Designing a minibinder for an archaeal Sjögren's syndrome/scleroderma autoantigen 1

A methionine sits on a short strand beside a helix, offering a binder both a greasy side chain to lean on and a backbone to hydrogen bond with. It belongs to our target, Sjögren's syndrome/scleroderma autoantigen 1 from a Thermoprotei archaeon.

The target sequence: MNRDRSAILKRMAELLRAGATMLAETCPKCNSPLFRLKSGEVLCPIHGKVMVVRSEEEYATASATSVLMEVERIASTEISRALSEFRERGKLDNETFKRLFLWLRILERTERIKKLISETQRLSIESREGEKGG

The starting 70-residue minibinder: SPKASEYYANKILKYLLSEEFKEENRKFFEDMSDKELDEFLEKIAKEYGILGAKWFKELASYIVKEYVLN

Predicted complex (target, then binder):
């Protein structure tokens, strides 16, 4: 463990001498700070180039967004079915109209919720960058 | 602020790695115990508002021991 720590620290120092910037974000595998190179690449001093893995809260938010996207897919399908029935019959009966209106409203609301999640996630990331250094 | 913290942490670490720092400051650090060095680096982190100072102090300590004192 101490030998591994010293190797990590040595690599971090070498990155700094090469002009890299130490970031507040850390590697999800080893918790070492990530570095942004002059090229713009972000890497872990041990694991190399990494996609930044966000917190568990952000992962849960992404999962919620995925569920909302599936709801929108279902809504789109039901809207298409209602429109096909209208096209075939030339009229919308009352029950088909209620179903169409319901799914259109669901689609509108899921888009609003997705926007709110995205805005909340952006604000949360900005707030937490100062707290995650340790 | 988080951006200021990142800026100052990097500036300080890169200065500690410089030959100018080594030439001017070796004697200041030569007789520090590990505890004294940790306390000094903690004061620097607080003075410059460096957030999440654990990695900053550990890396700064490593740089002092390997690049300034060697």
């Amino acid at each position: 463990m101490n030998r591994d720590r010293s190797a990590i620290l040595k690599r971090m120092a070498e990155l700094l001498r090469a002009g890299a910037t130490m970031l507040a974000e850390t590697c999800p595998k080893c918790n070492s700070p990530l570095f942004r190179l002059k090229s713009g690449e972000v890497l872990c001093p041990i694991h190399g180039k990494v996609m930044v893995v966000r917190s568990e809260e952000e992962y849960a938010t992404a999962s919620a967004t995925s569920v909302l996207m599936e709801v929108e897919r279902i809504a789109s399908t039901e809207i298409s079915r209602a429109l096909s029935e209208f096209r075939e019959r030339g009229k919308l009966d009352n029950e088909t109209f209620k179903r169409l209106f319901l799914w259109l409203r669901i689609l509108e609301r899921t888009e609003r919720i997705k926007k709110l999640i995205s805005e909340t996630q952006r604000l949360s990331i900005e707030s937490r960058e100062g707290e995650k250094g340790g | 602020s988080p951006k200021a913290s990142e800026y100052y942490a990097n500036k300080i670490l890169k200065y500690l790695l410089s030959e100018e720092f080594k030439e001017e400051n070796r004697k200041f650090f030569e007789d520090m115990s590990d505890k004294e060095l940790d306390e000094f680096l903690e004061k620097i982190a607080k003075e410059y508002g460096i957030l999440g100072a654990k990695w900053f102090k550990e890396l700064a300590s490593y740089i002092v021991k390997e690049y300034v004192l060697n």

That methionine is the target's M22. The binder's first helix runs past it, while its fourth helix lies against target L9 and M12. All structures here are predicted, and each verdict on binding is computed from them, not measured. A script chooses the replacements, always in the binder, and each variant is compared with its parent, the best design so far.

What does L51I/K54T/L59K do? Loop residue L51 and fourth-helix K54 have no lasting target contact, while L59 rests on target L9 and M12. Predicted binding is much weaker, and no reliable complex emerges. A charge on that nonpolar patch is a plausible cause, though the replacements are not tested separately.

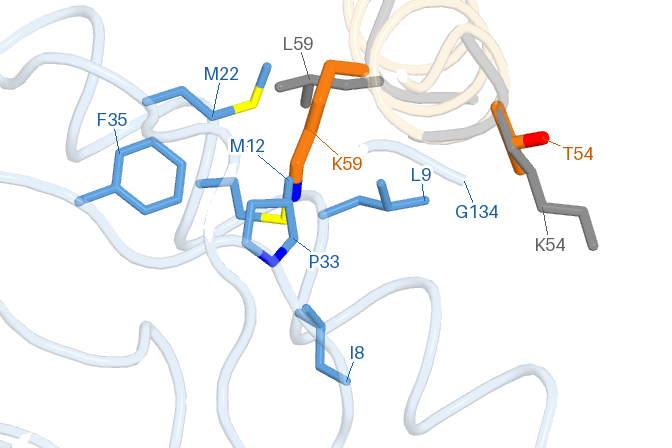
L59K and K54T overlaid on the parent's pose near target L9, M12 and M22, with old side chains gray, new ones orange and target residues blue. In every panel, a dashed line is a polar contact in that particular model; a bond that most other predictions lack is treated as absent in the text.

How does P2K/A9M/E47K fare? In the first helix, P2 touches target E129 and A9 has no steady partner; neither does E47 in the third. Predicted binding is improved, and this variant becomes the parent. K2 lies against target A24 and forms a salt bridge with E25, M9 reaches target M22, and K47 stays out of the interface. Charge pairing or extra nonpolar contact could help, but no single replacement can take the credit.

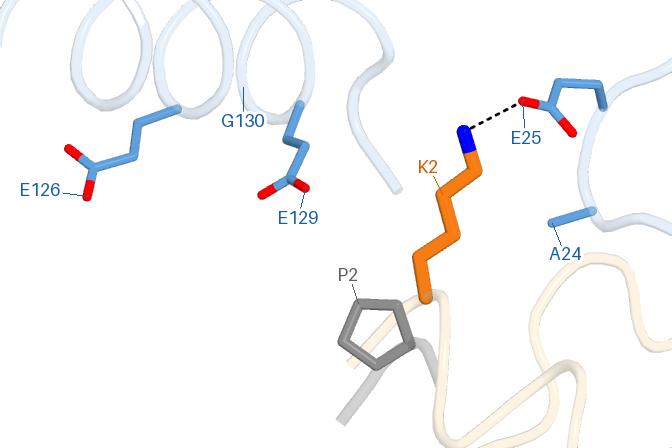
P2K, with target A24, E25 and E129.

What about K2H/N10W/W55I? K2 pairs with target E25, and first-helix N10 hydrogen bonds to the backbone of target M22. W55, in the fourth helix, nestles among target R5, L9, M12, S32 and P33 and bonds to the N31 backbone. The change is expected to reduce affinity sharply, and the binder cannot be placed with confidence. Disturbing backbone hydrogen bonds from both helices at once may be too much.

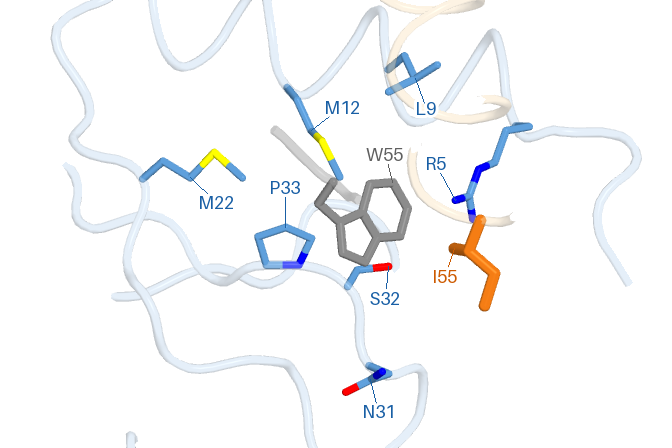
W55I overlaid on the parent's pose, among target L9, M12, N31 and P33.

What happens with L13I/L17Q? Both first-helix leucines touch target L16, and L17 also meets target R17. Predicted binding is far weaker. I13 keeps its contact, but Q17 trades its packing for a hydrogen bond to the backbone of target A13, and the binder's K14 loses its bond to target A20. A polar amide is probably poor compensation for nonpolar cover here.

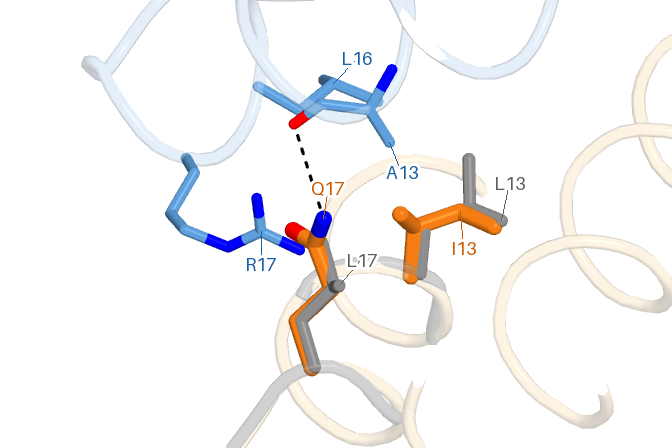
L17Q and L13I beside target A13, L16 and R17.

Where does K2S/N10F lead? K2 contacts target A24 and E25, while N10 sits on target T21 and M22 and bonds to the latter's backbone. Predicted binding is greatly reduced. S2 lets go of the target, and although F10 touches target L16, T21 and M22, the backbone bonds from binder positions 10 and 14 both vanish. The strand seems to need a polar partner, which phenylalanine cannot be.

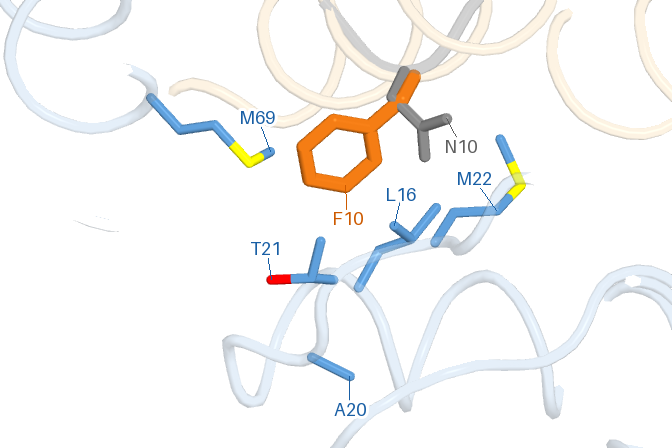
N10F near target L16, T21 and M22.

What comes of K2N/L17F/L59Y? K2 makes the salt bridge to target E25, L17 covers target L16 and R17, and L59 touches target L9, M12 and M22. Expected affinity falls steeply, with no dependable binding arrangement. The aromatic rings may crowd surfaces that leucine fits, though there are no contacts to confirm it.

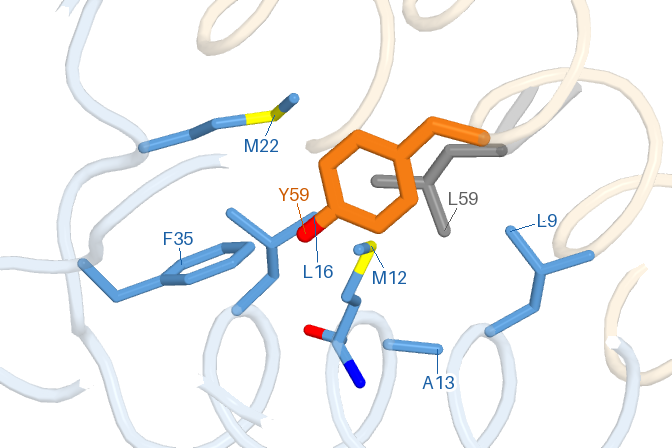
L59Y overlaid on the parent's pose, near target L9, M12 and M22.

How does the fourth helix respond to E58K/Y62P? E58 forms a salt bridge with target R5, and Y62 lies on target L9 and K10. Predicted binding is much weaker, and the model settles on no convincing complex. Lysine would face a like charge and proline tends to break helices, so either could be responsible.

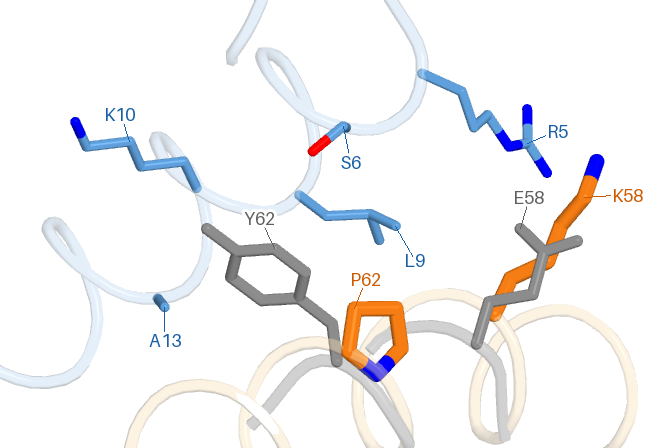
Y62P and E58K overlaid on the parent's pose, beside target R5, L9 and K10.

And E6R/E58I/Y62V? First-helix E6 touches target L23 and bonds to the A24 backbone, while E58 and Y62 engage target R5, L9 and K10. This is expected to reduce affinity greatly. The binder shifts, R6 ends up near the like-charged target R36, and I58 and V62 touch only target L9. Repulsion and the missing salt bridge probably both contribute.

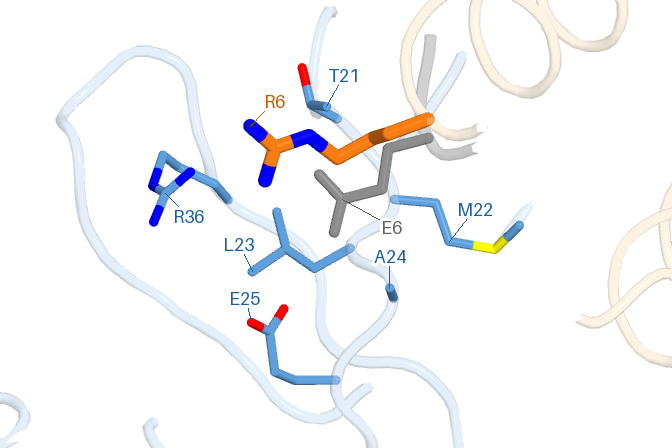
E6R, with target L23, A24, E25 and R36.

What is the effect of K2P/M9V? K2 pairs with target E25, and M9 leans on target M22. Predicted binding is essentially unchanged, so the parent stays. P2 has no steady partner and V9 only grazes target M22. Apparently neither of the old contacts is essential, which leaves the earlier gain from P2K/A9M/E47K without a clear explanation.

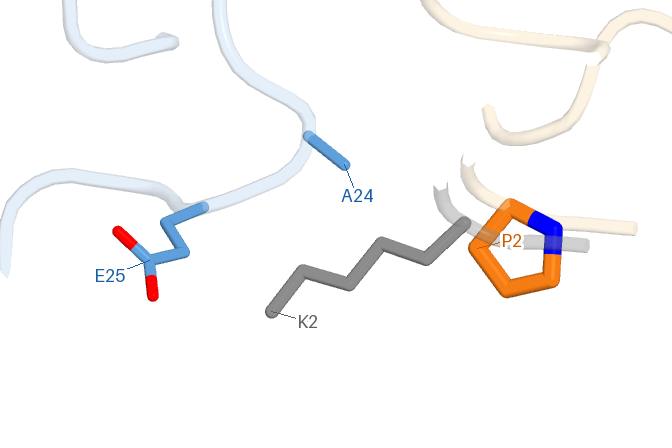
K2P beside target A24 and E25.

What does G52L/K54G bring? G52, in the loop before the fourth helix, has no lasting target contact, and K54 sits near the positive target R5. Predicted binding is stronger, making this the new parent. L52 settles against target A24, T26 and P33, while G54 makes no steady contact. Filling that patch, relieving repulsion, or both could explain the gain.

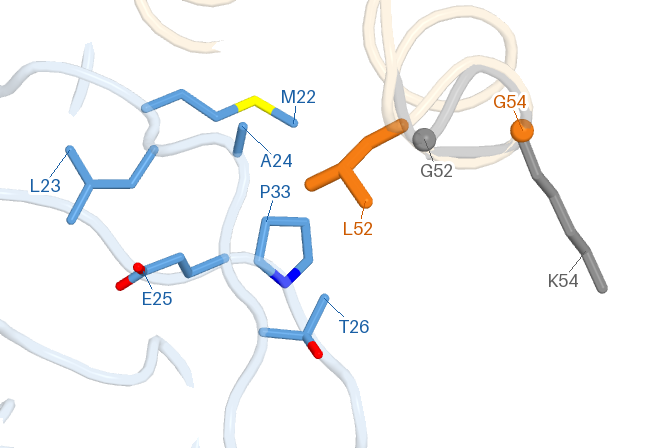
G52L and K54G, with target A24, T26 and P33.

How about K2S/L17F/L52N? K2 pairs with target E25, L17 covers target L16 and R17, and L52 touches target A24, T26 and P33. Predicted binding is reduced. S2 merely brushes target A24, F17 adds contact with target A13, and N52 exchanges packing for a bond to the target's A24 backbone. That bond may be worth less than the leucine's nonpolar fit.

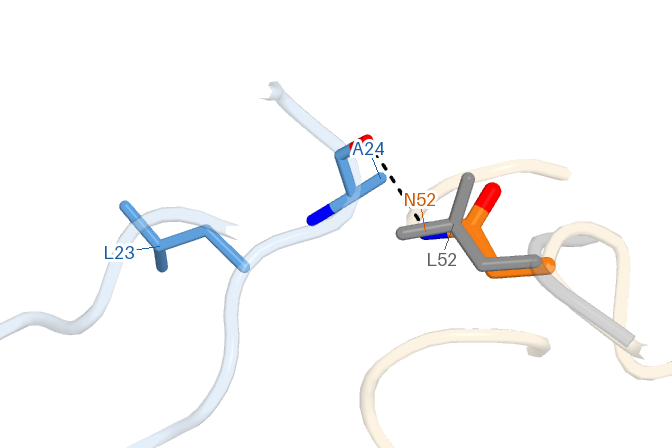
L52N next to target L23 and A24.

What follows from K3L/L17M/L52R? First-helix K3 has no steady partner, L17 meets target L16 and R17, and L52 occupies the patch by target P33. The variant is expected to reduce affinity. L3 reaches target T61, A62 and Q121, and M17 adds target A13. R52 bonds to the backbone of target A24 and keeps T26 but leaves P33, a loss that may outweigh the new contacts.

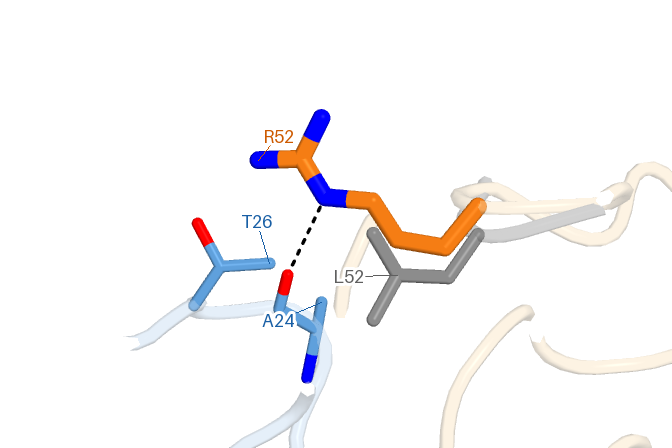
L52R next to target A24 and T26.

How does L17F/L52F/Y67V compare? The leucines hold those same patches, and Y67, late in the fourth helix, rests on target A13 and R17. Predicted binding is far weaker. Both phenylalanines keep the old contacts and extend them, but V67 hardly reaches target R17, and W55 loses its bond to target N31. The missing tyrosine may matter, as may a bulky ring near W55.

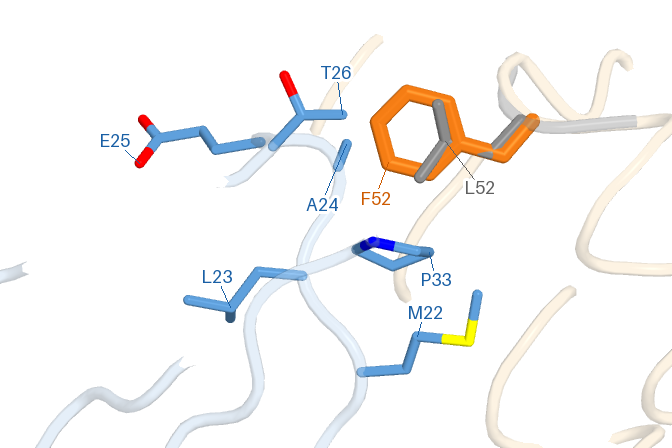
L52F among target A24, E25, T26 and P33.

What if the replacements are W55A/E58Y? W55 now spans target R5, I8, L9, M12, S32 and P33 and bonds to N31, while E58 pairs with target R5 and touches L9. Predicted binding is weaker. A55 retains only target P33, and Y58 skims target R5 and L9. An emptied pocket and a lost salt bridge are the likely costs.

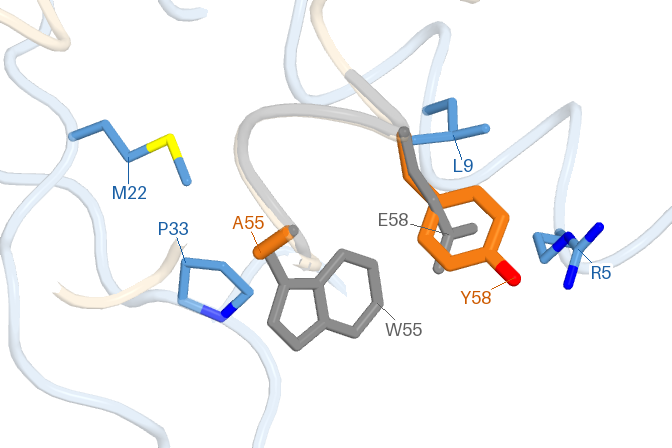
W55A and E58Y, with target R5, L9 and P33.

What does M9R/Y62R/Y67E change? M9 touches target M22, and the tyrosines cover the target helix at L9, K10, A13 and R17. Modelled affinity drops a long way, leaving no trustworthy placement of the binder. Charged side chains are probably poor substitutes for this largely nonpolar packing.

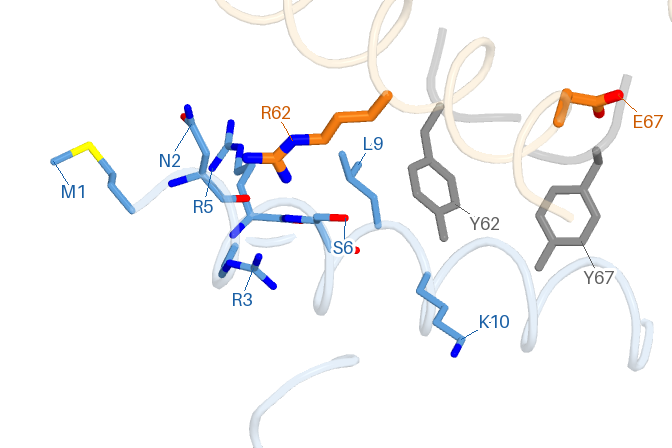
Y62R and Y67E overlaid on the parent's pose, with target R5, S6, L9 and K10.

How does M9L/L52E/L59P turn out? M9 contacts target M22, L52 the patch by target P33, and L59 target L9, M12 and A13. Predicted binding is greatly reduced. The new leucine still meets target M22, but E52 disengages and P59 keeps only target L9. W55 also slips off target R5 and I8, suggesting that proline distorts the fourth helix.

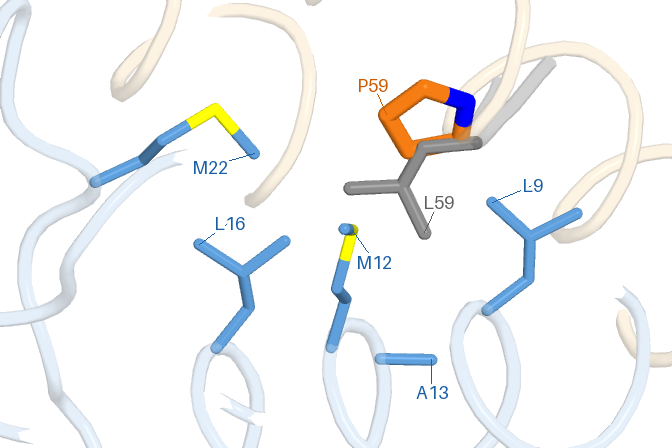
L59P near target L9, M12 and A13.

What about N10L/K14I/L52Y? N10 and K14 bond to the target backbone at M22 and A20, and L52 lies on target A24, T26 and P33. A large loss of affinity is expected, and no credible complex forms in the prediction. Leucine and isoleucine side chains cannot hydrogen bond, which likely unfastens the strand, though the tyrosine may contribute.

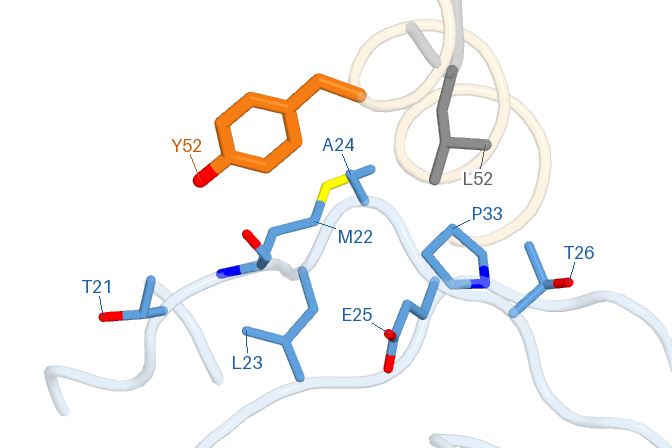
L52Y overlaid on the parent's pose, near target A24, T26 and P33.

Where does L13V/L51E/Y67L land? L13 touches target L16, L51 grazes target A24, and Y67 covers target A13 and R17. Predicted binding is reduced. V13 and E51 keep similar contacts, but L67 only brushes the tyrosine's partners, and K2 loses its salt bridge. As with valine, a smaller side chain at 67 may lack the reach.

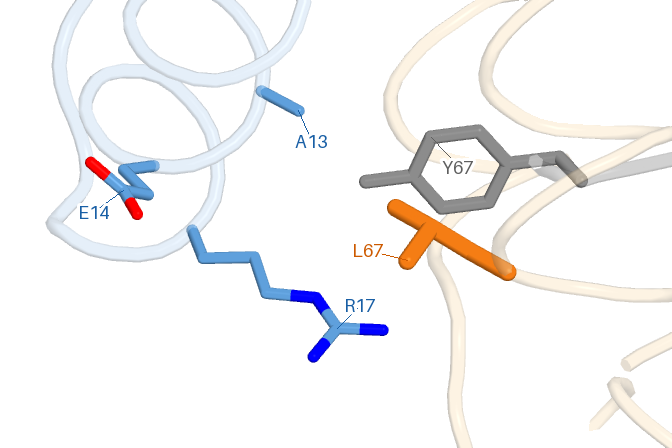
Y67L beside target A13, E14 and R17.

What results from L13N/L59F? L13 leans on target L16, and L59 on target L9, M12 and A13. Predicted binding is much weaker, with the binder's position left uncertain. Asparagine may be too polar for its neighbor, and phenylalanine too large for the space.

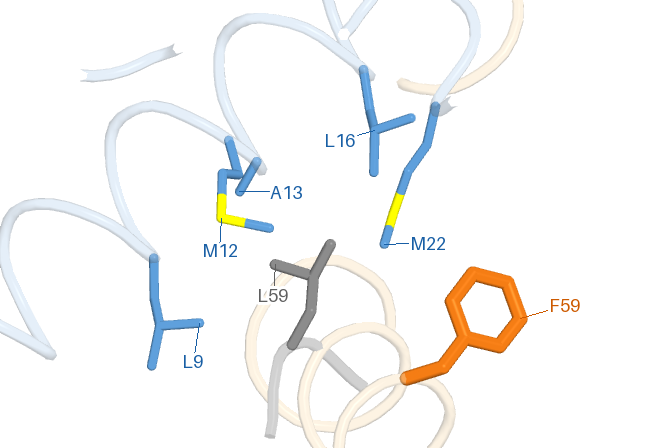
L59F overlaid on the parent's pose, among target L9, M12, A13 and L16.

The best design overall carries P2K/A9M/E47K/G52L/K54G, and its predicted binding is far stronger than the starting design's, with a confidently modelled interface.

Its sequence: SKKASEYYMNKILKYLLSEEFKEENRKFFEDMSDKELDEFLEKIAKKYGILLAGWFKELASYIVKEYVLN

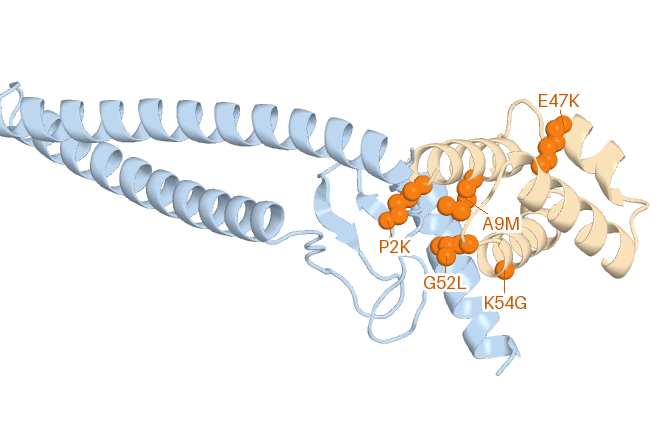
The whole final complex, with the target pale blue, the binder pale orange and side chains that differ from the start as orange spheres.

The predictions favor a binder that covers the target helix from L9 to R17 with nonpolar side chains: leucines at binder positions 13, 17 and 59, and tyrosines at 62 and 67. W55 bridges that helix and the target loop around P33, and a leucine at 52 extends the cover to target A24 and T26. Polar groups are favored where they have a partner, with N10, K14 and E6 bonding to the target backbone at M22, A20 and A24, and E58 facing target R5. Binder positions 2 and 9 appear more forgiving.

Because the replacements come in groups, the cautions are inferences too. The predictions argue against polar or charged residues at the leucine positions, aromatic rings in place of those leucines, smaller side chains at 55, 62 and 67, proline in the fourth helix, positive charges near target R5 or R36, and giving up hydrogen bonds to the target strand for extra bulk.